Side-chain swaps in a nanobody modelled against TsaE

The target was the tRNA threonylcarbamoyladenosine biosynthesis protein TsaE from Bacteroidota: MMLKASSLAELDEIAKRIIDCSKEKKVILFYGEMGAGKTTLIKIICKLLKVEDLTSSPTFSLVNEYYSPLLEESVYHFDFYRVDEEEEAMDMGVEDYFYSDSYCLVEWPEKIPNLLPESYVTVRVEQKAEERIYTIQ

The starting nanobody, numbered sequentially along its chain, was: QVQLVESGGGLVRTGGSLRLSCAASGSTSKSYMTKWYRQAPGLQREWIATINYRGSINYASSVEGRFTGSRENEETVYLYLNNLEPEDTAVYYCEVRPRRTGLKYWGQGTQVTVSS

All structures were computed, so every binding effect is a prediction rather than a measurement.

The first round combined K35N and S56T. The binder's Lys35, in CDR1, had formed a salt bridge with the target's Glu65 and hydrogen bonds with its Ser74 and Tyr76, while Ser56 in CDR2 only grazed target Met92. Predicted binding worsened greatly, and no reliable pose emerged. A short, neutral asparagine probably could not replace the lysine, although neither swap was tested alone.

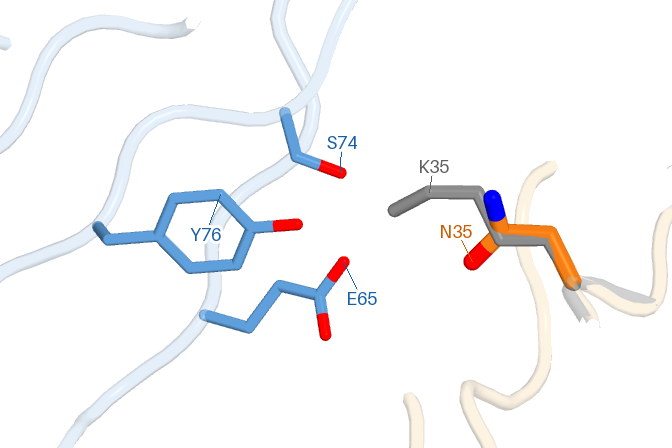
K35N laid onto the earlier pose near target Glu65, Ser74 and Tyr76, with the old side chain gray, the new one orange and target residues blue. Throughout, dashed lines are the polar contacts of just the one model drawn; the discussion ignores those that don't recur across predictions.

Round two paired R54N in CDR2 with R99L in CDR3. Arg54 had brushed the target's Met90 to Gly93, and Arg99 had formed a salt bridge with target Asp96. With these swaps, the modelled binder held the target far less firmly and could not be placed with confidence. Removing positive charge near an acidic surface may have contributed.

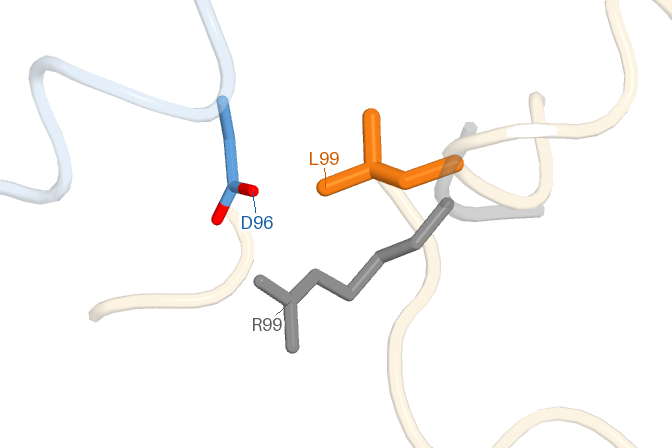
R99L laid onto the earlier pose beside target Asp96.

Round three tried Y53L in CDR2 with R99V. Both old residues had rested against target Asp96, the arginine also pairing with its charge. The prediction flagged an affinity gain, and the variant became the running best. Leu53 hydrogen-bonded to Asp96 through its own backbone, while Val99 scarcely reached it. The salt bridge was thus dispensable here, and the smaller side chains may have let the loops settle closer.

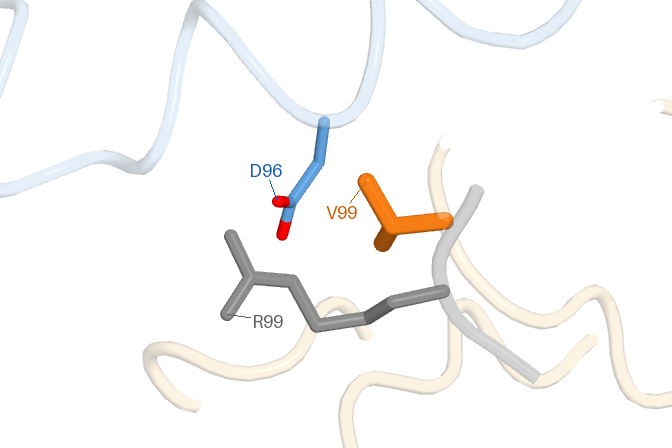
R99V beside target Asp96.

Round four introduced T50I and V99Y. Thr50 in CDR2 had lain against target Glu65 and hydrogen-bonded to it, and Val99 had lightly touched Asp96. Swapping these in gave a much weaker predicted binder with an uncertain pose. Isoleucine had no hydroxyl to offer the glutamate, and tyrosine may have crowded Asp96.

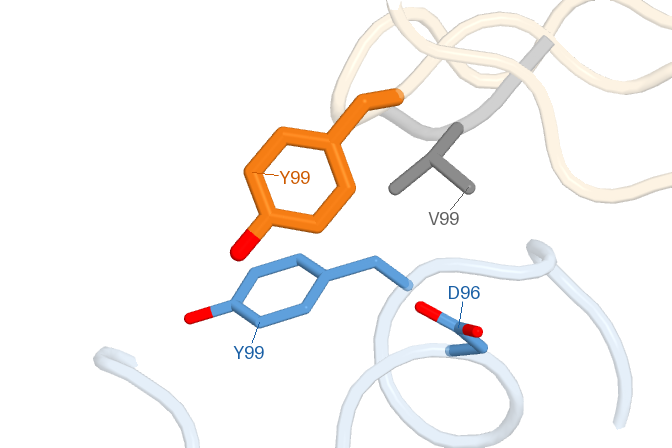
V99Y near target Asp96 and Tyr99.

Round five made N52F and N58K in CDR2. Asn52 had contacted target Asp96 and hydrogen-bonded to Tyr97 and the Met92 backbone, while Asn58 had hydrogen-bonded to Glu65. According to the prediction, the variant bound far worse than the running best. No dependable pose was found, but a phenyl ring could not have supplied the hydrogen bonds of Asn52.

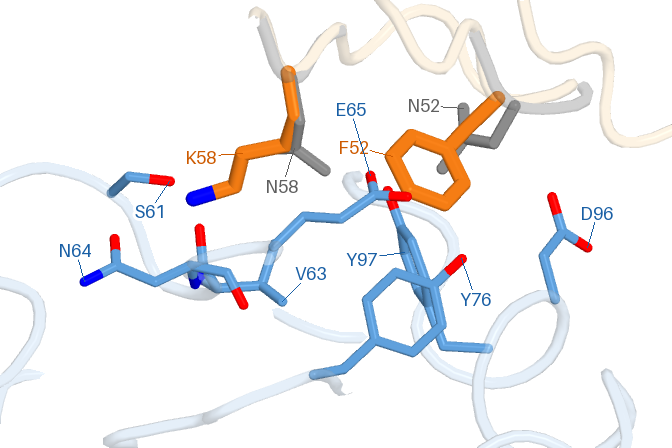
N52F and N58K laid onto the earlier pose near target Glu65, Asp96 and Tyr97.

In round six, N52L replaced the same hydrogen-bonding asparagine, and S56L replaced a serine that skimmed target Met92 and Tyr97. The computed verdict was a large decline, again without a trustworthy pose. Leucine was close to asparagine in size, which suggested that polarity mattered at position 52, though the second swap clouded this reading.

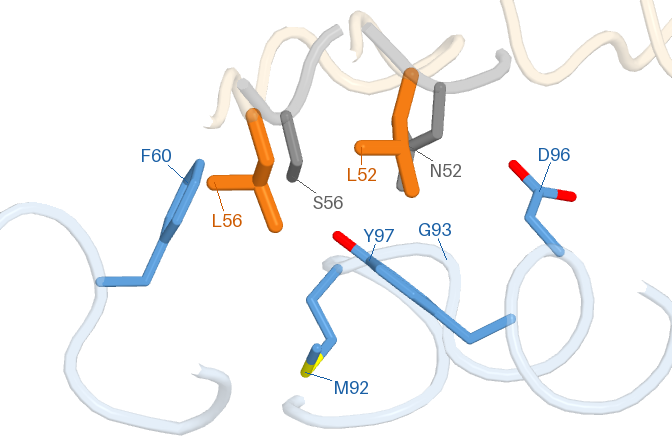
N52L and S56L near target Met92, Asp96 and Tyr97.

Round seven tested G102A alone, at a CDR3 glycine with no consistent target contact. With this swap, the binder was expected to hold the target about as firmly, and the running best stood. Ala102 just reached target Asp101, and the binder's Arg54 lost its packing against Met92. The added methyl group seemed too peripheral to matter.

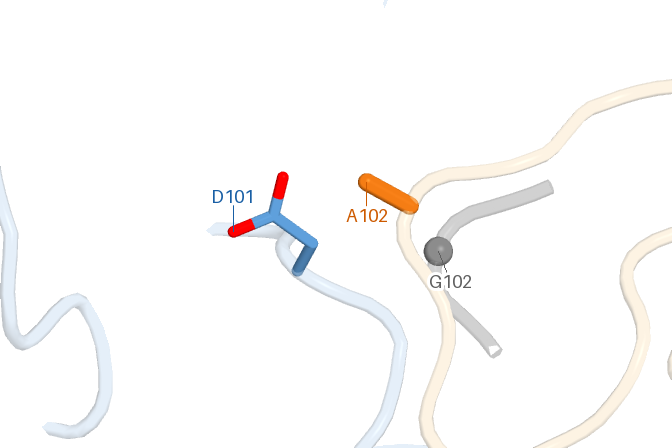
G102A near target Asp101.

Round eight made S56F, again replacing the serine at the fringe of target Met92 and Tyr97. The model flagged higher affinity, and Phe56 was carried forward. Its ring lay against the target's Phe60, Asp91 and Met92. Burying this largely nonpolar patch apparently outweighed the loss of both Arg54's packing on Met92 and Asn58's hydrogen bond to Glu65.

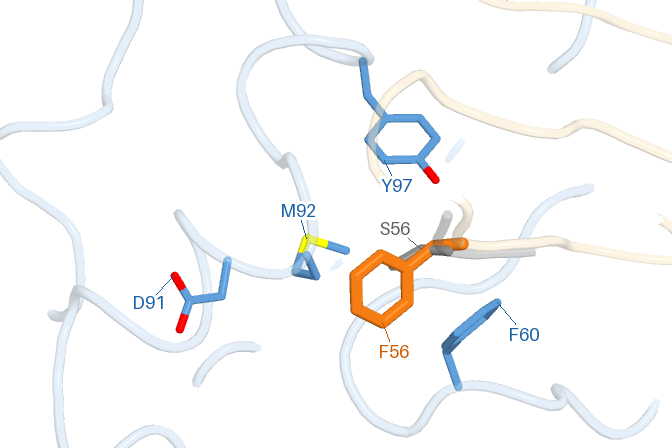
S56F among target Phe60, Asp91, Met92 and Tyr97.

Round nine combined M33S and T50M. Met33 in CDR1 had rested on target Asp96 and Tyr97, and Thr50 had hydrogen-bonded to Glu65. The binder ended up far weaker in the prediction, with no convincing placement. Serine may have left a gap beside Tyr97, while methionine traded a hydroxyl for bulk beside the glutamate.

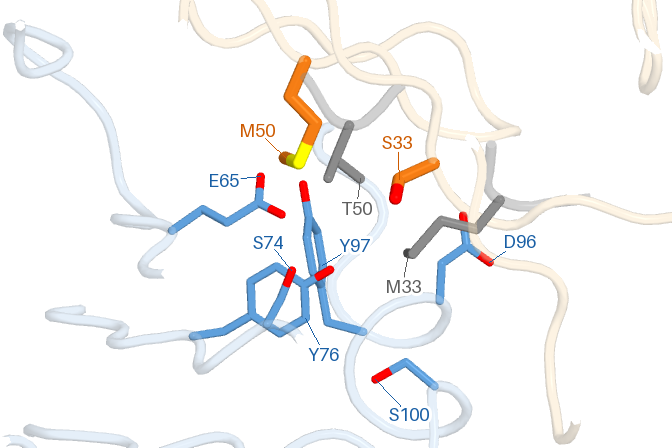
M33S and T50M near target Glu65, Tyr76, Asp96 and Tyr97.

Round ten returned to G102A, now alongside Phe56, with the glycine still making no regular target contact. The variant was predicted to bind much like the running best and was not kept. Arg54 regained its contact with target Met92, but Ala102 made no lasting contact, consistent with a position outside the interface.

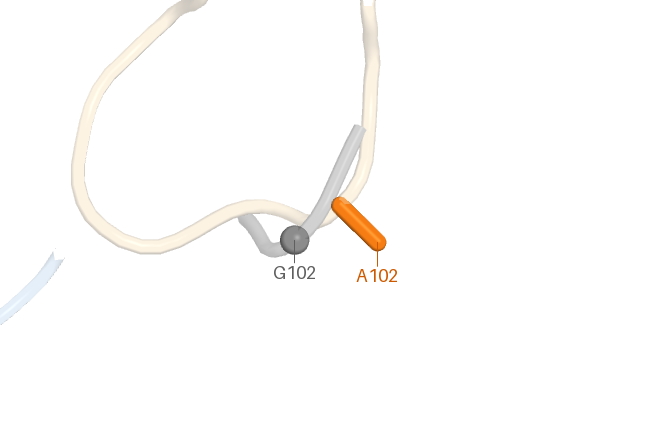
G102A, with no target residue close enough to be drawn.

Round eleven joined K30S in CDR1 with L53S. Lys30 had no persistent target contact, and Leu53 had hydrogen-bonded to target Asp96 through its backbone. Predicted binding improved, and both swaps entered the running best. Ser53 kept the backbone bond and added one from its hydroxyl to Asp96, while Ser30 stayed clear of the target. The binder's Arg54 also gained packing on Met92, and its Arg100 a salt bridge with Glu95. The hydroxyl was the likelier cause, though it was not isolated.

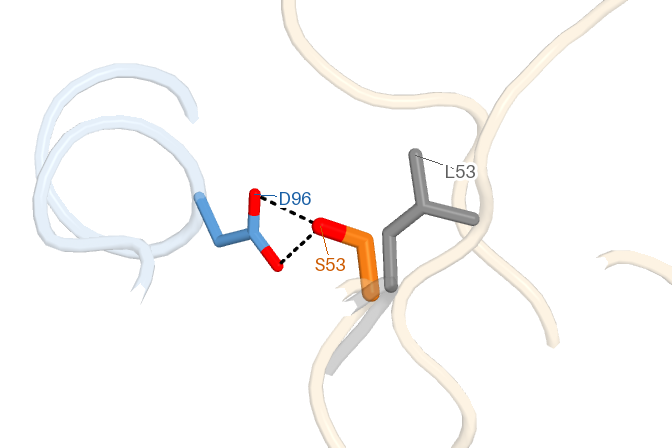
L53S beside target Asp96.

Round twelve tried F56M with R100W in CDR3. Phe56 had by then been resting on target Met92, and Arg100 had paired with Glu95 and leaned on the target's Tyr99. With these swaps, the modelled binder held on about equally well, and neither was adopted. Met56 still covered Met92, and Trp100 lay against Glu95 and Tyr99, so packing may have substituted for the salt bridge.

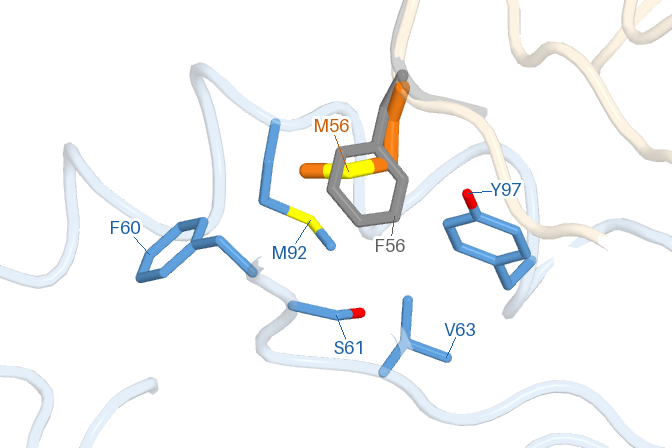
F56M near target Phe60, Met92 and Tyr97.

Round thirteen made T50R and R54Y. Thr50 had been bonded to target Glu65, while Arg54 had contacted Met92 and hydrogen-bonded to the Met90 backbone. The prediction flagged a large affinity loss and yielded no credible pose. Although arginine complemented Glu65 in charge, it may have been too long for the threonine's space, and Tyr54 could have shared the blame.

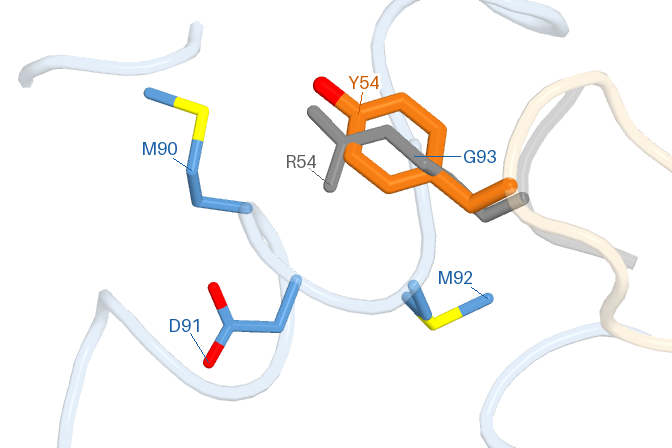
R54Y beside target Met90, Asp91, Met92 and Gly93.

Round fourteen introduced N52D and R54E, at the asparagine bonded to target Tyr97 and the Met92 backbone, and the arginine bonded to the Met90 backbone. The result was a weaker predicted binder. Asp52 kept the Tyr97 bond but sat close to the like charge of Asp96, and Glu54 lay against Asp91 and Gly93. Both bonds to the target backbone disappeared, and charge repulsion probably added to the cost.

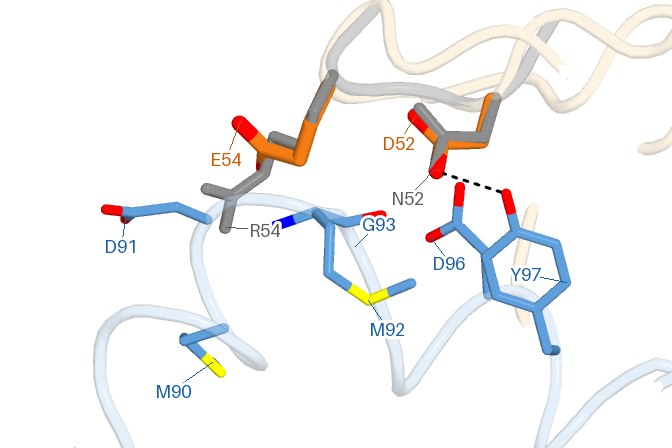
N52D and R54E near target Met90, Asp91, Met92, Asp96 and Tyr97.

Round fifteen paired R54K with R100L, replacing the arginines that engaged target Met90 and Met92, and Glu95 and Tyr99, respectively. According to the prediction, binding hardly differed from the running best, which was retained. Lys54 lay against Met92 and Gly93, and Leu100 against Tyr99. Neither the Met90 hydrogen bond nor the Glu95 salt bridge appeared essential.

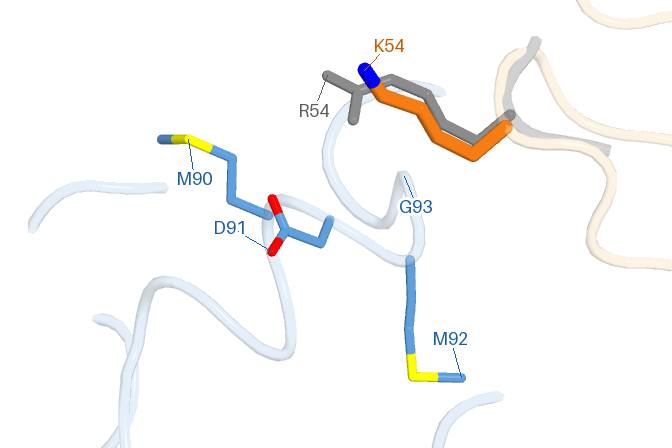
R54K beside target Met90, Asp91, Met92 and Gly93.

Round sixteen tested N52K alone, at the asparagine that touched target Asp96 and bonded to Tyr97 and the Met92 backbone. Computed binding worsened sharply. Lys52 still bonded to Tyr97 but lost the other contacts, while Arg54's packing on Met92 and Arg100's salt bridge with Glu95 also vanished. Together with the earlier swaps here, this suggested a site fitted to a short, neutral amide.

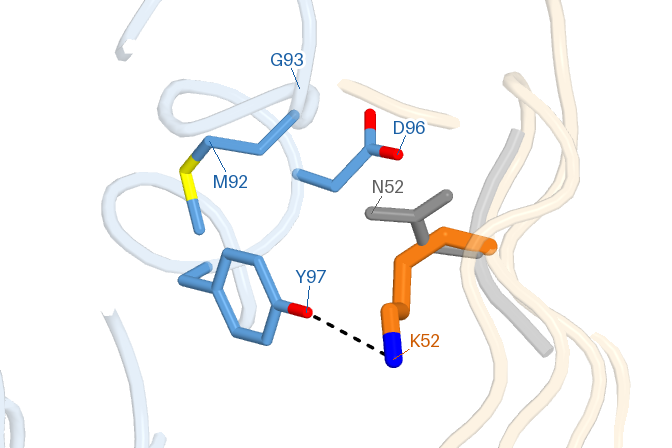
N52K near target Met92, Gly93, Asp96 and Tyr97.

Round seventeen combined T50L and V99A. Thr50 had hydrogen-bonded to target Glu65, and Val99 had settled against Asp96. With these swaps, the binder was predicted to hold the target much less firmly. Leu50 pressed against Glu65, Tyr76 and Tyr97 without a hydrogen bond, and both Ala99 and Asn52 lost touch with Asp96. Lys35 gained a salt bridge with target Glu73 and Arg100 a hydrogen bond with Tyr99, but these apparently could not offset the missing hydroxyl and packing.

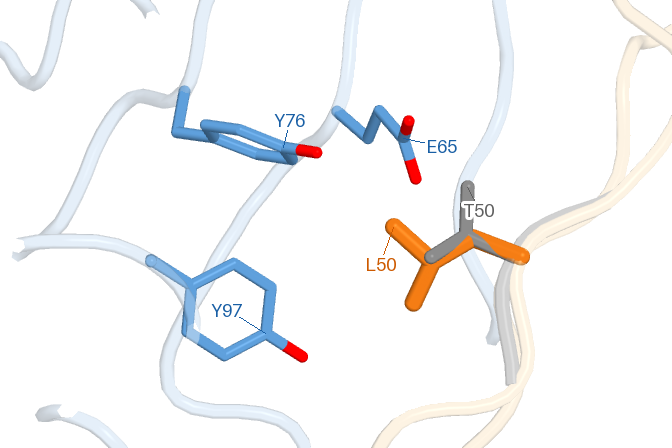
T50L among target Glu65, Tyr76 and Tyr97.

The best design overall came from round eleven and differed from the start by K30S, Y53S, S56F and R99V. It was predicted to bind far better, with a confidently modelled interface. Its sequence was: QVQLVESGGGLVRTGGSLRLSCAASGSTSSSYMTKWYRQAPGLQREWIATINSRGFINYASSVEGRFTGSRENEETVYLYLNNLEPEDTAVYYCEVRPVRTGLKYWGQGTQVTVSS

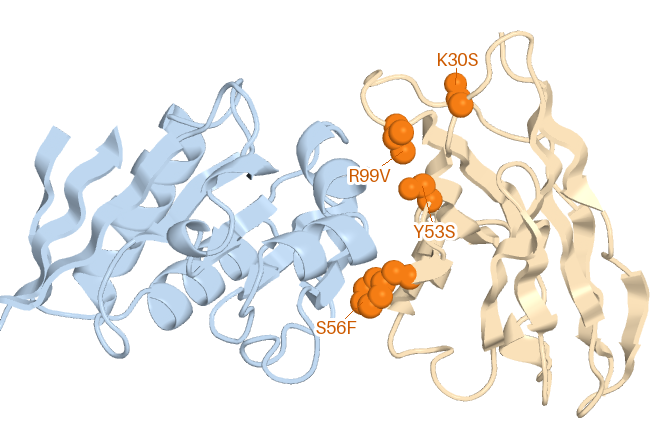
The final complex, with the target pale blue, the binder pale orange and side chains that differ from the start as orange spheres.

The predictions favored short polar side chains at the centre of this interface. The binder's Asn52 linked the target's Met92 backbone to Tyr97, and Ser53 bonded to Asp96. Lys35 and Thr50 served target Glu65, and every variant replacing either fared far worse, though always with a second swap.

Around this centre, the favored design used nonpolar packing, with Phe56 on target Met92 (methionine also seemed acceptable), Met33 on Tyr97, a modest Val99 on Asp96, and framework Tyr37 and Trp47 on Tyr67. Arg97 and Lys104 paired with target Glu73, and the binder's Ser61 bonded to target Asp53, though none of these three was varied. Position 100 appeared to accept charged or hydrophobic side chains that covered the target's Tyr99, position 54 tolerated lysine, and alanine at 102 made little difference. The predictions argued against larger residues at 50, replacement of Asn52, and acidic side chains facing the target's Asp91 and Asp96.